# Designing a minibinder for YerC/YecD

The target is the TrpR-related protein YerC/YecD from Eubacteriales.

Target sequence: MLKLFEVLARIDDEEECRALFEDLCTYAEIEKMEQRIACAQMLLDGETYNSIIEKTDISSATLSRVSRCIRHGSGGYSRVLAGLREEDDKC

Starting binder sequence: SAVRDRAEELAEDAIDLGEDVIEEPTDDLISFFRLFMRDGLKELSKLAAAVEAADDDDADDDLRAIRTAASILTPTFDYVMSKINQ

Co-folded model of the target and the binder:
């Protein structure tokens, strides 16, 4: 039996990834994940908390959690997302 | 309960953000902390009103969790603000 992250790790096509997440998640859940990814990137770019709140509809509670995950989390934002962004900049 | 989970989450986030403010009290982070605390207390007040209006089987436990979270937020804010003004 394939587990969730085994499946996700084998997807390398954006359209297939989107199709799976659309089946797994509600629209609202995907929107929240998109918001977190966008705000994490703004924090990685050095934007201030106040600037991010002005530019987005993120709640202060959600932004606080995104920031904590960058500094103290599992590495999804600070290592994985940051690493992917560096690869795109070089290509 | 979703209500109790949310109240606990707000309290945990308040403590964690307060520690960050004490460690590096920049104007941006202090301003954000004030906003977070104001928004958090407003949310707890709205949750309490909704729980009281619904008055279901979980109401007493939900209200206790909300009051506990509020009793954490206010002293945490006061402590952090006192600490960074020393």
């Amino acid at each position: 039996m394939l587990k969730l992250f085994e499946v996700l790790a084998r997807i390398d096509d954006e359209e297939e990834c989107r199709a799976l997440f659309e089946d797994l998640c509600t629209y609202a859940e995907i929107e929240k994940m998109e918001q977190r990814i966008a705000c994490a990137q703004m924090l990685l770019d050095g934007e201030t908390y106040n600037s991010i709140i002005e530019k987005t509809d993120i709640s202060s509670a959600t932004l606080s959690r995104v920031s904590r995950c960058i500094r103290h989390g599992s590495g999804g934002y600070s290592r994985v997302l940051a690493g992917l962004r560096e690869e795109d900049d070089k290509c | 309960s979703a209500v109790r989970d949310r109240a606990e989450e707000l309290a945990e986030d308040a403590i964690d953000l307060g520690e960050d403010v004490i460690e590096e009290p920049t104007d941006d982070l202090i301003s954000f902390f004030r906003l977070f605390m104001r928004d958090g207390l407003k949310e707890l007040s709205k949750l309490a009103a909704a729980v009281e209006a619904a008055d279901d089987d979980d109401a007493d436990d939900d209200l206790r969790a909300i009051r506990t979270a509020a009793s954490i937020l206010t002293p945490t804010f006061d402590y952090v603000m006192s600490k960074i003004n020393q």

Every structure and outcome here comes from computation rather than laboratory measurement.

## The contact faces of helices 1 and 2

Problem 1. The first step is E9Q/D28A/F36L. In the starting binder, Glu9 forms a salt bridge with target Arg65, Asp28 hydrogen-bonds to target Tyr49 and Asn50, and Phe36 rests on target Ala61 and Ser64. True or false: the variant and the starting design are predicted to bind about equally?

Solution. False; the variant is predicted to bind worse, so the starting design remains the running best. No reliable bound structure emerges. Removing two acids and an aromatic ring could cost several interactions, but their effects cannot be separated.

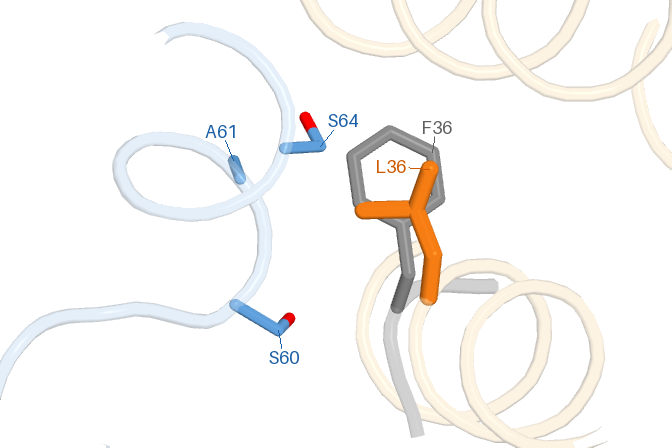
F36L beside target Ser60, Ala61 and Ser64, with the old side chain gray, the new one orange and target residues blue. Throughout, dashed lines are the polar contacts of just the one model drawn; a bond that most other predictions lack is treated as absent in the text.

Problem 2. Binder Glu9 pairs with target Arg65, Ser31 hydrogen-bonds to target Asn50, and Phe32 nestles among target Tyr49, Ile53, Ser60, Leu63 and Ser64. How does E9Y/S31L/F32M alter the interaction?

Solution. The predicted interaction is diminished, and the new contacts are uncertain. Flexible methionine may replace the flat ring poorly, though the loss of either polar interaction could also matter.

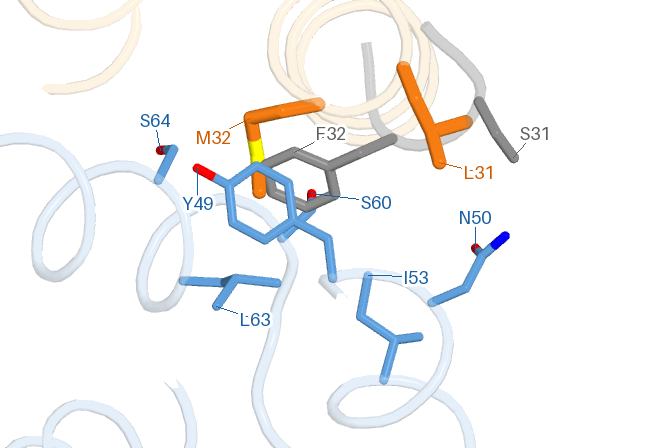
F32M and S31L with target Tyr49, Asn50, Ile53 and Leu63.

Problem 3. On helix 1, binder Asp13 forms salt bridges with target Arg65 and Arg68, Asp16 pairs with target Arg68, and Leu17 grazes target Ser64. Does binding drop with D13G/D16S/L17F?

Solution. Yes, predicted binding drops sharply, leaving no dependable placement for the binder. Plausible causes include the lost charge pairs, glycine's tendency to loosen helices and the bulk of the added ring.

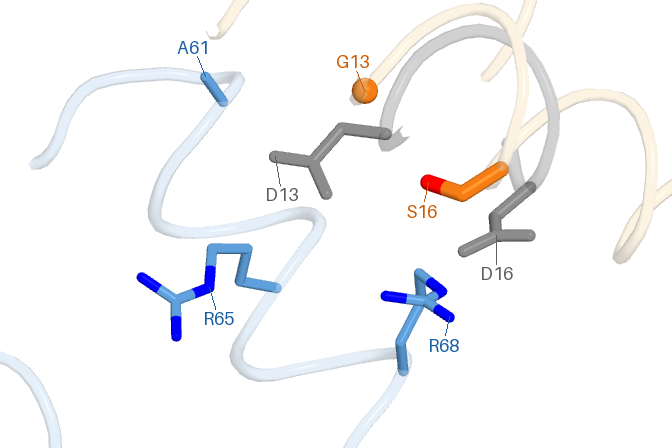
D13G and D16S opposite target Ala61, Arg65 and Arg68.

Problem 4. D13V alone replaces the binder aspartate that pairs with target Arg65 and Arg68. Is it a gain or a loss for binding?

Solution. Seemingly neither; the prediction is a wash, and the substitution is not kept. Binder Val13 lies against target Ala61 and Arg65, while binder Glu12 and Glu19 take up salt bridges with target Arg65 and Arg68, respectively. Helix 2 loses some contact with target Ser60 and Ser64, so gains and losses may cancel.

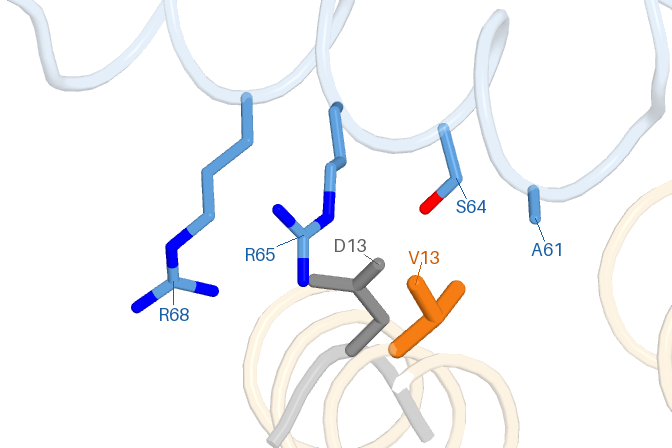
D13V among target Ala61, Ser64, Arg65 and Arg68.

Problem 5. D13T/D16S puts small hydroxyl side chains in place of the two binder aspartates that share target Arg68. Is it affinity-enhancing, affinity-reducing or affinity-neutral?

Solution. It is computed to be affinity-reducing, with no trustworthy contacts to inspect. Since the previous step tolerates losing the charge of binder Asp13, the cost may come from removing both acids or from threonine being less hydrophobic than valine.

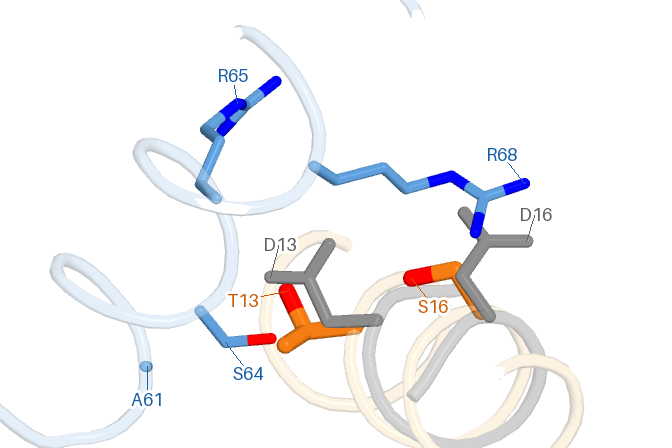
D13T and D16S near target Arg65 and Arg68.

## The aromatic rings of helix 2, and a site on helix 3

Problem 6. Binder Asp28 hydrogen-bonds to the backbone of target Tyr49 and Asn50, while binder Phe32 and Phe36 both meet target Ser64 and its neighbours. After D28K/F32P/F36G, does binding go down?

Solution. Yes, predicted binding falls a long way, and the complex is poorly defined. Charge reversal and the removal of both rings probably hurt, and proline and glycine may also destabilise helix 2 itself.

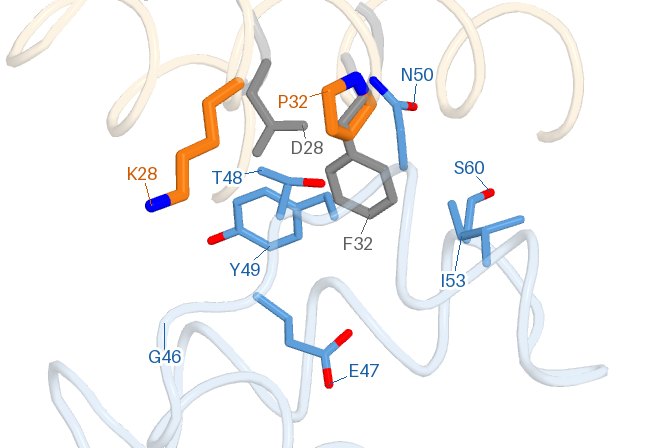
F32P and D28K, overlaid on the earlier design's pose, near target Thr48, Tyr49, Asn50 and Ile53.

Problem 7. F32Y adds a hydroxyl to the binder ring that sits against target Tyr49, Ile53 and Leu63. True or false: this variant and the running best are predicted to bind about equally?

Solution. False; the variant is predicted to bind far worse. Its contacts cannot be assigned, but this single substitution isolates position 32. The largely hydrophobic site probably lacks the room or the hydrogen-bond partner that a hydroxyl needs.

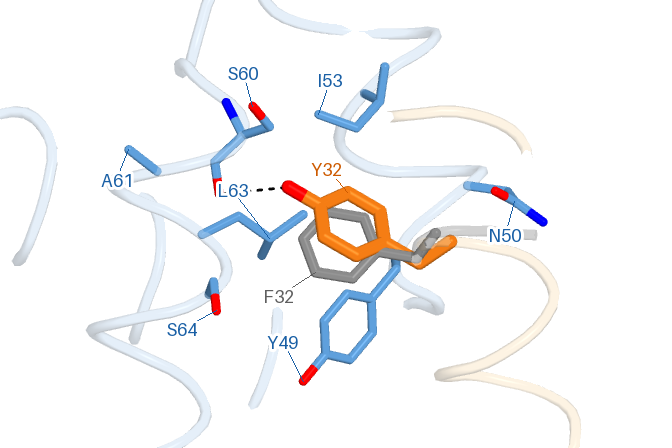
F32Y with target Tyr49, Ile53, Ser60, Leu63 and Ser64.

Problem 8. F36Y makes the same chemical change a helical turn along, where binder Phe36 touches target Ala61 and Ser64. How does it alter the interaction?

Solution. It leaves the modelled interaction essentially unaltered and is not carried forward. Binder Tyr36 retains those partners and also reaches target Ser60. This site is probably more open than the one around position 32.

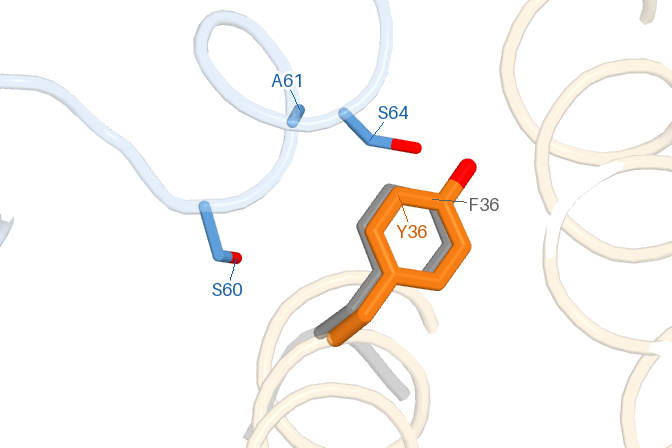
F36Y next to target Ser60, Ala61 and Ser64.

Problem 9. Binder Lys83, on helix 3, makes no consistent contact with the target. Does binding drop with K83R?

Solution. No, predicted binding holds steady, and the running best keeps its lysine. Binder Arg83 finds no lasting partner either, as is reasonable for a charge-preserving swap away from the interface.

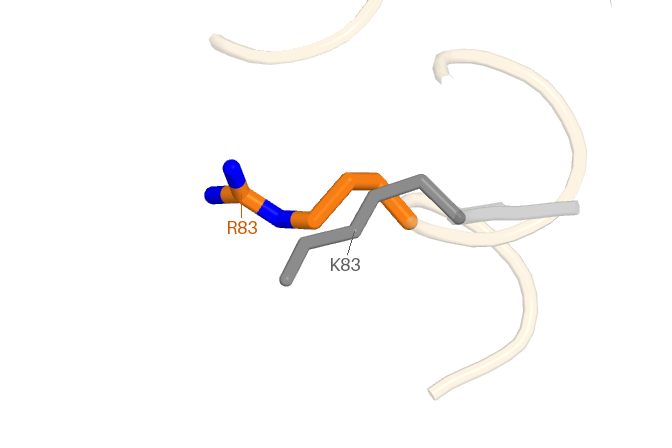
K83R, with no target residue near enough to draw.

Problem 10. F32D puts a short acid where the binder's ring meets target Tyr49, Ile53 and Leu63. Would you call it a gain or a loss?

Solution. By prediction, a large loss, with no credible bound arrangement. Aspartate probably leaves the ring's space unfilled, and stripping water from a charge beside hydrophobic residues is costly.

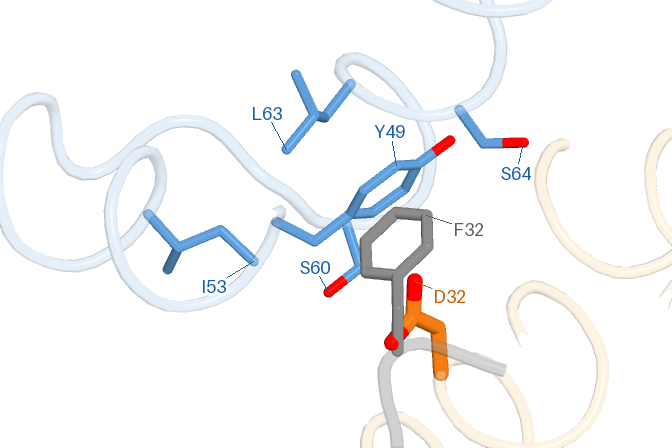
F32D facing target Tyr49, Ile53, Ser60, Leu63 and Ser64.

Problem 11. Binder Asp13 pairs with target arginines, Leu17 skims target Ser64, and Phe32 occupies the site beside target Ile53. Would you categorise D13T/L17H/F32W as enhancing, reducing or neutral for affinity?

Solution. Strongly reducing, according to the prediction, which leaves the binder's position unresolved. Tryptophan may be too large for a site that disfavours even tyrosine, although the other substitutions could contribute.

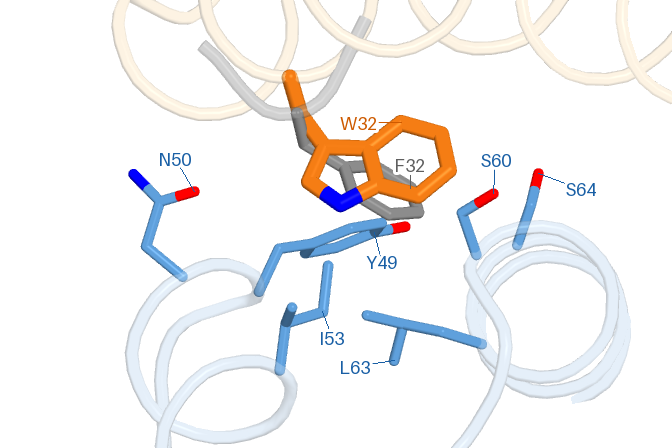
F32W amid target Tyr49, Asn50, Ile53 and Leu63.

## The target's arginines and the neighbouring Tyr49 patch

Problem 12. Binder Asp16 forms a salt bridge with target Arg68, and binder Asp20 forms one with target Arg71. After D16S/D20F, does binding go down?

Solution. No, predicted binding goes up greatly, and this variant becomes the running best. Both salt bridges disappear, but binder Ser16 still touches target Arg68, and binder Phe20 lies against target Arg71. Arginine offers a flat, charged group and a hydrocarbon stem, both good partners for an aromatic ring. That may explain the gain, though neither substitution is tested alone.

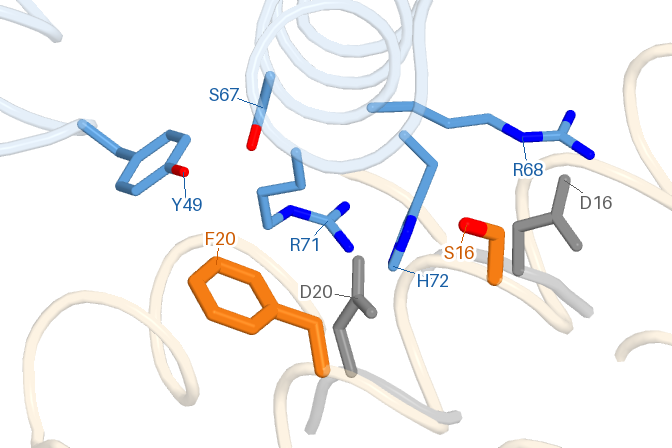
D20F and D16S with target Tyr49, Arg68, Arg71 and His72.

Problem 13. In the new running best, Leu17 brushes target Ser64, Phe32 sits by target Tyr49 and Ile53, and Phe36 covers target Ser60, Ala61 and Ser64. True or false: adding L17S/F32I/F36R leaves binding about equal?

Solution. False; the variant is expected to bind far worse, and its contacts are unclear. Branched isoleucine may fit the ring's site badly, while arginine brings positive charge toward an already basic surface.

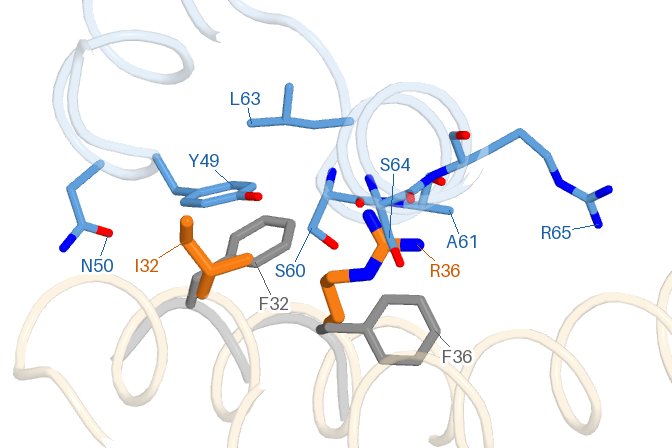
F32I and F36R, superimposed on the earlier design's pose, near target Tyr49, Ser60, Ser64 and Arg65.

Problem 14. Binder Asp13 still forms salt bridges with target Arg65 and Arg68. How does D13L alter the interaction?

Solution. The predicted interaction is enhanced, and D13L joins the running best. Binder Leu13 fits against target Ser64, Arg65 and Arg68, plausibly along the arginines' stems. This apparently outweighs some costs: binder Arg6 now lies near the like-charged target Arg65, and binder Ser31 loses its hydrogen bond to target Asn50. Leucine's longer reach may explain why it helps where valine makes no difference, although the two are tried in different backgrounds.

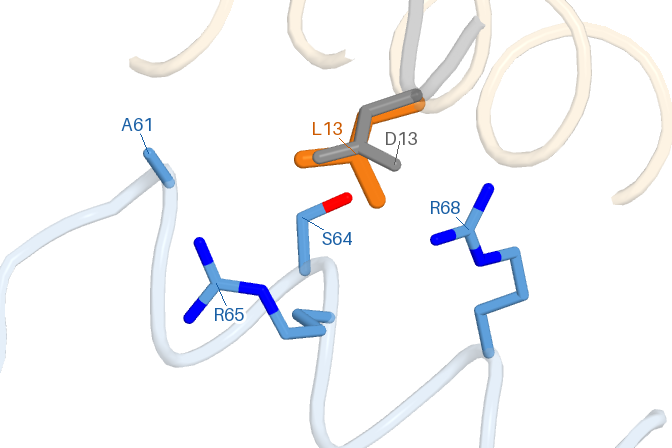
D13L alongside target Ala61, Ser64, Arg65 and Arg68.

Problem 15. D28E/F32R lengthens the binder acid that hydrogen-bonds to target Tyr49 and Asn50, and replaces the ring beside target Ile53 and Leu63 with arginine. Does binding drop?

Solution. Yes, computed binding drops steeply, and no convincing complex forms. A charge in the hydrophobic site is a likely cause, and glutamate's extra length may also misalign the hydrogen bonds.

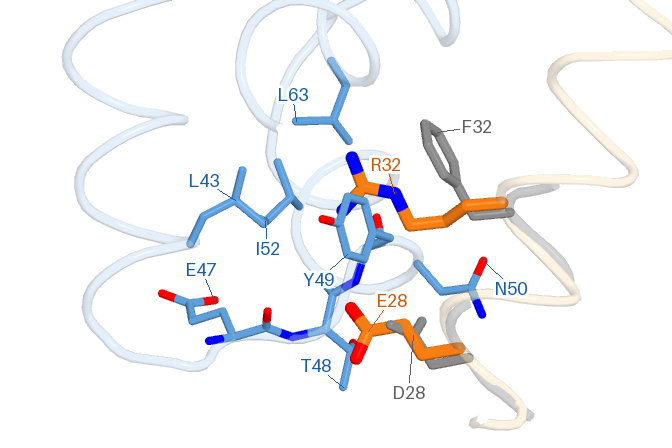
F32R and D28E, placed on the earlier design's pose, near target Thr48, Tyr49, Asn50 and Leu63.

Problem 16. Binder Arg6 sits near target Arg65, Ser16 leans on target Arg68, and Ser31 only just reaches target Asn50. Is R6K/S16D/S31T a gain or a loss?

Solution. It is a predicted gain, and all three substitutions enter the running best. Binder Lys6 has no persistent target contact, which may ease repulsion, and binder Thr31 rests against target Asn50. The restored binder Asp16 still touches target Arg68 but now forms a salt bridge with target Arg71 and a hydrogen bond to target His72. Binder Glu9 also gains a salt bridge with target Arg68, and binder Phe20 reaches target Tyr49. Any of these changes could contribute.

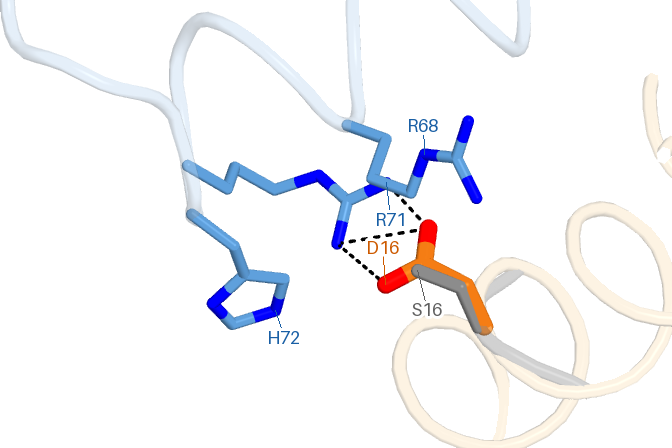
S16D with target Arg68, Arg71 and His72.

Problem 17. Binder Asp16 now engages target Arg68, Arg71 and His72, while binder Asp28 touches target Thr48 and hydrogen-bonds to target Tyr49 and Asn50. Is D16T/D28L affinity-enhancing, affinity-reducing or affinity-neutral?

Solution. It is predicted to be strongly affinity-reducing and is not kept. The new geometry is uncertain, but threonine cannot form a salt bridge and leucine's side chain cannot hydrogen-bond, so either loss may be responsible.

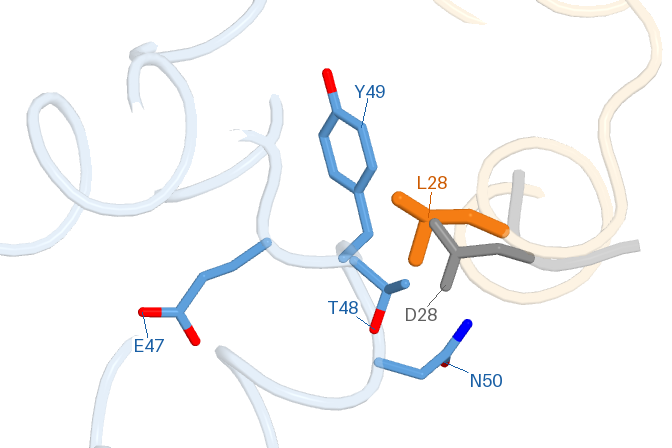
D28L, overlaid on the earlier design's pose, beside target Glu47, Thr48, Tyr49 and Asn50.

## The whole interface

The best design overall comes from step 16 and is predicted to bind far better than the start. It carries R6K/D13L/D20F/S31T, with position 16 back at its original aspartate.

Final binder sequence: SAVRDKAEELAELAIDLGEFVIEEPTDDLITFFRLFMRDGLKELSKLAAAVEAADDDDADDDLRAIRTAASILTPTFDYVMSKINQ

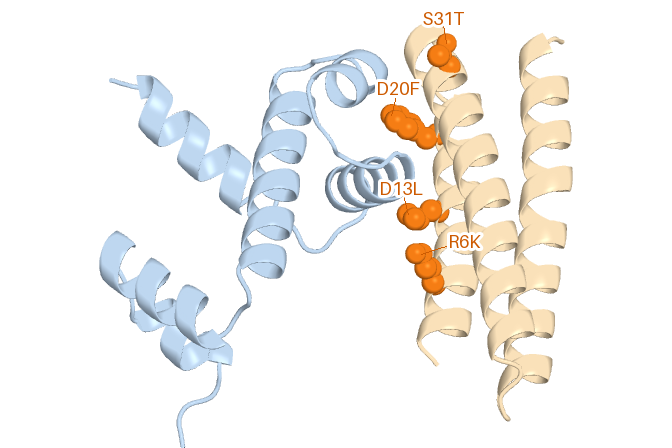
The final complex, with the target pale blue, the binder pale orange and side chains that differ from the start as orange spheres.

On binder helix 2, the predictions favor phenylalanine at position 32, set against target Tyr49, Ile53 and Leu63. Tyrosine or aspartate there is enough to cause a large predicted loss, whereas position 36 accepts either phenylalanine or tyrosine. Binder Asp28 supplies hydrogen bonds to the target backbone and looks worth keeping, though it is only ever changed alongside other residues. Binder Thr31 suits the spot beside target Asn50.

On binder helix 1, the predictions favor a mixture of acids and hydrophobic side chains against the target's arginines. Binder Glu9, Glu12 and Asp16 provide salt bridges, while leucine at 13 and phenylalanine at 20 provide packing, so an acid is not always the best partner for an arginine. Above all, avoid replacing binder Phe32. More tentatively, avoid putting glycine or proline in the contact helices, or positive charge near the target's arginines.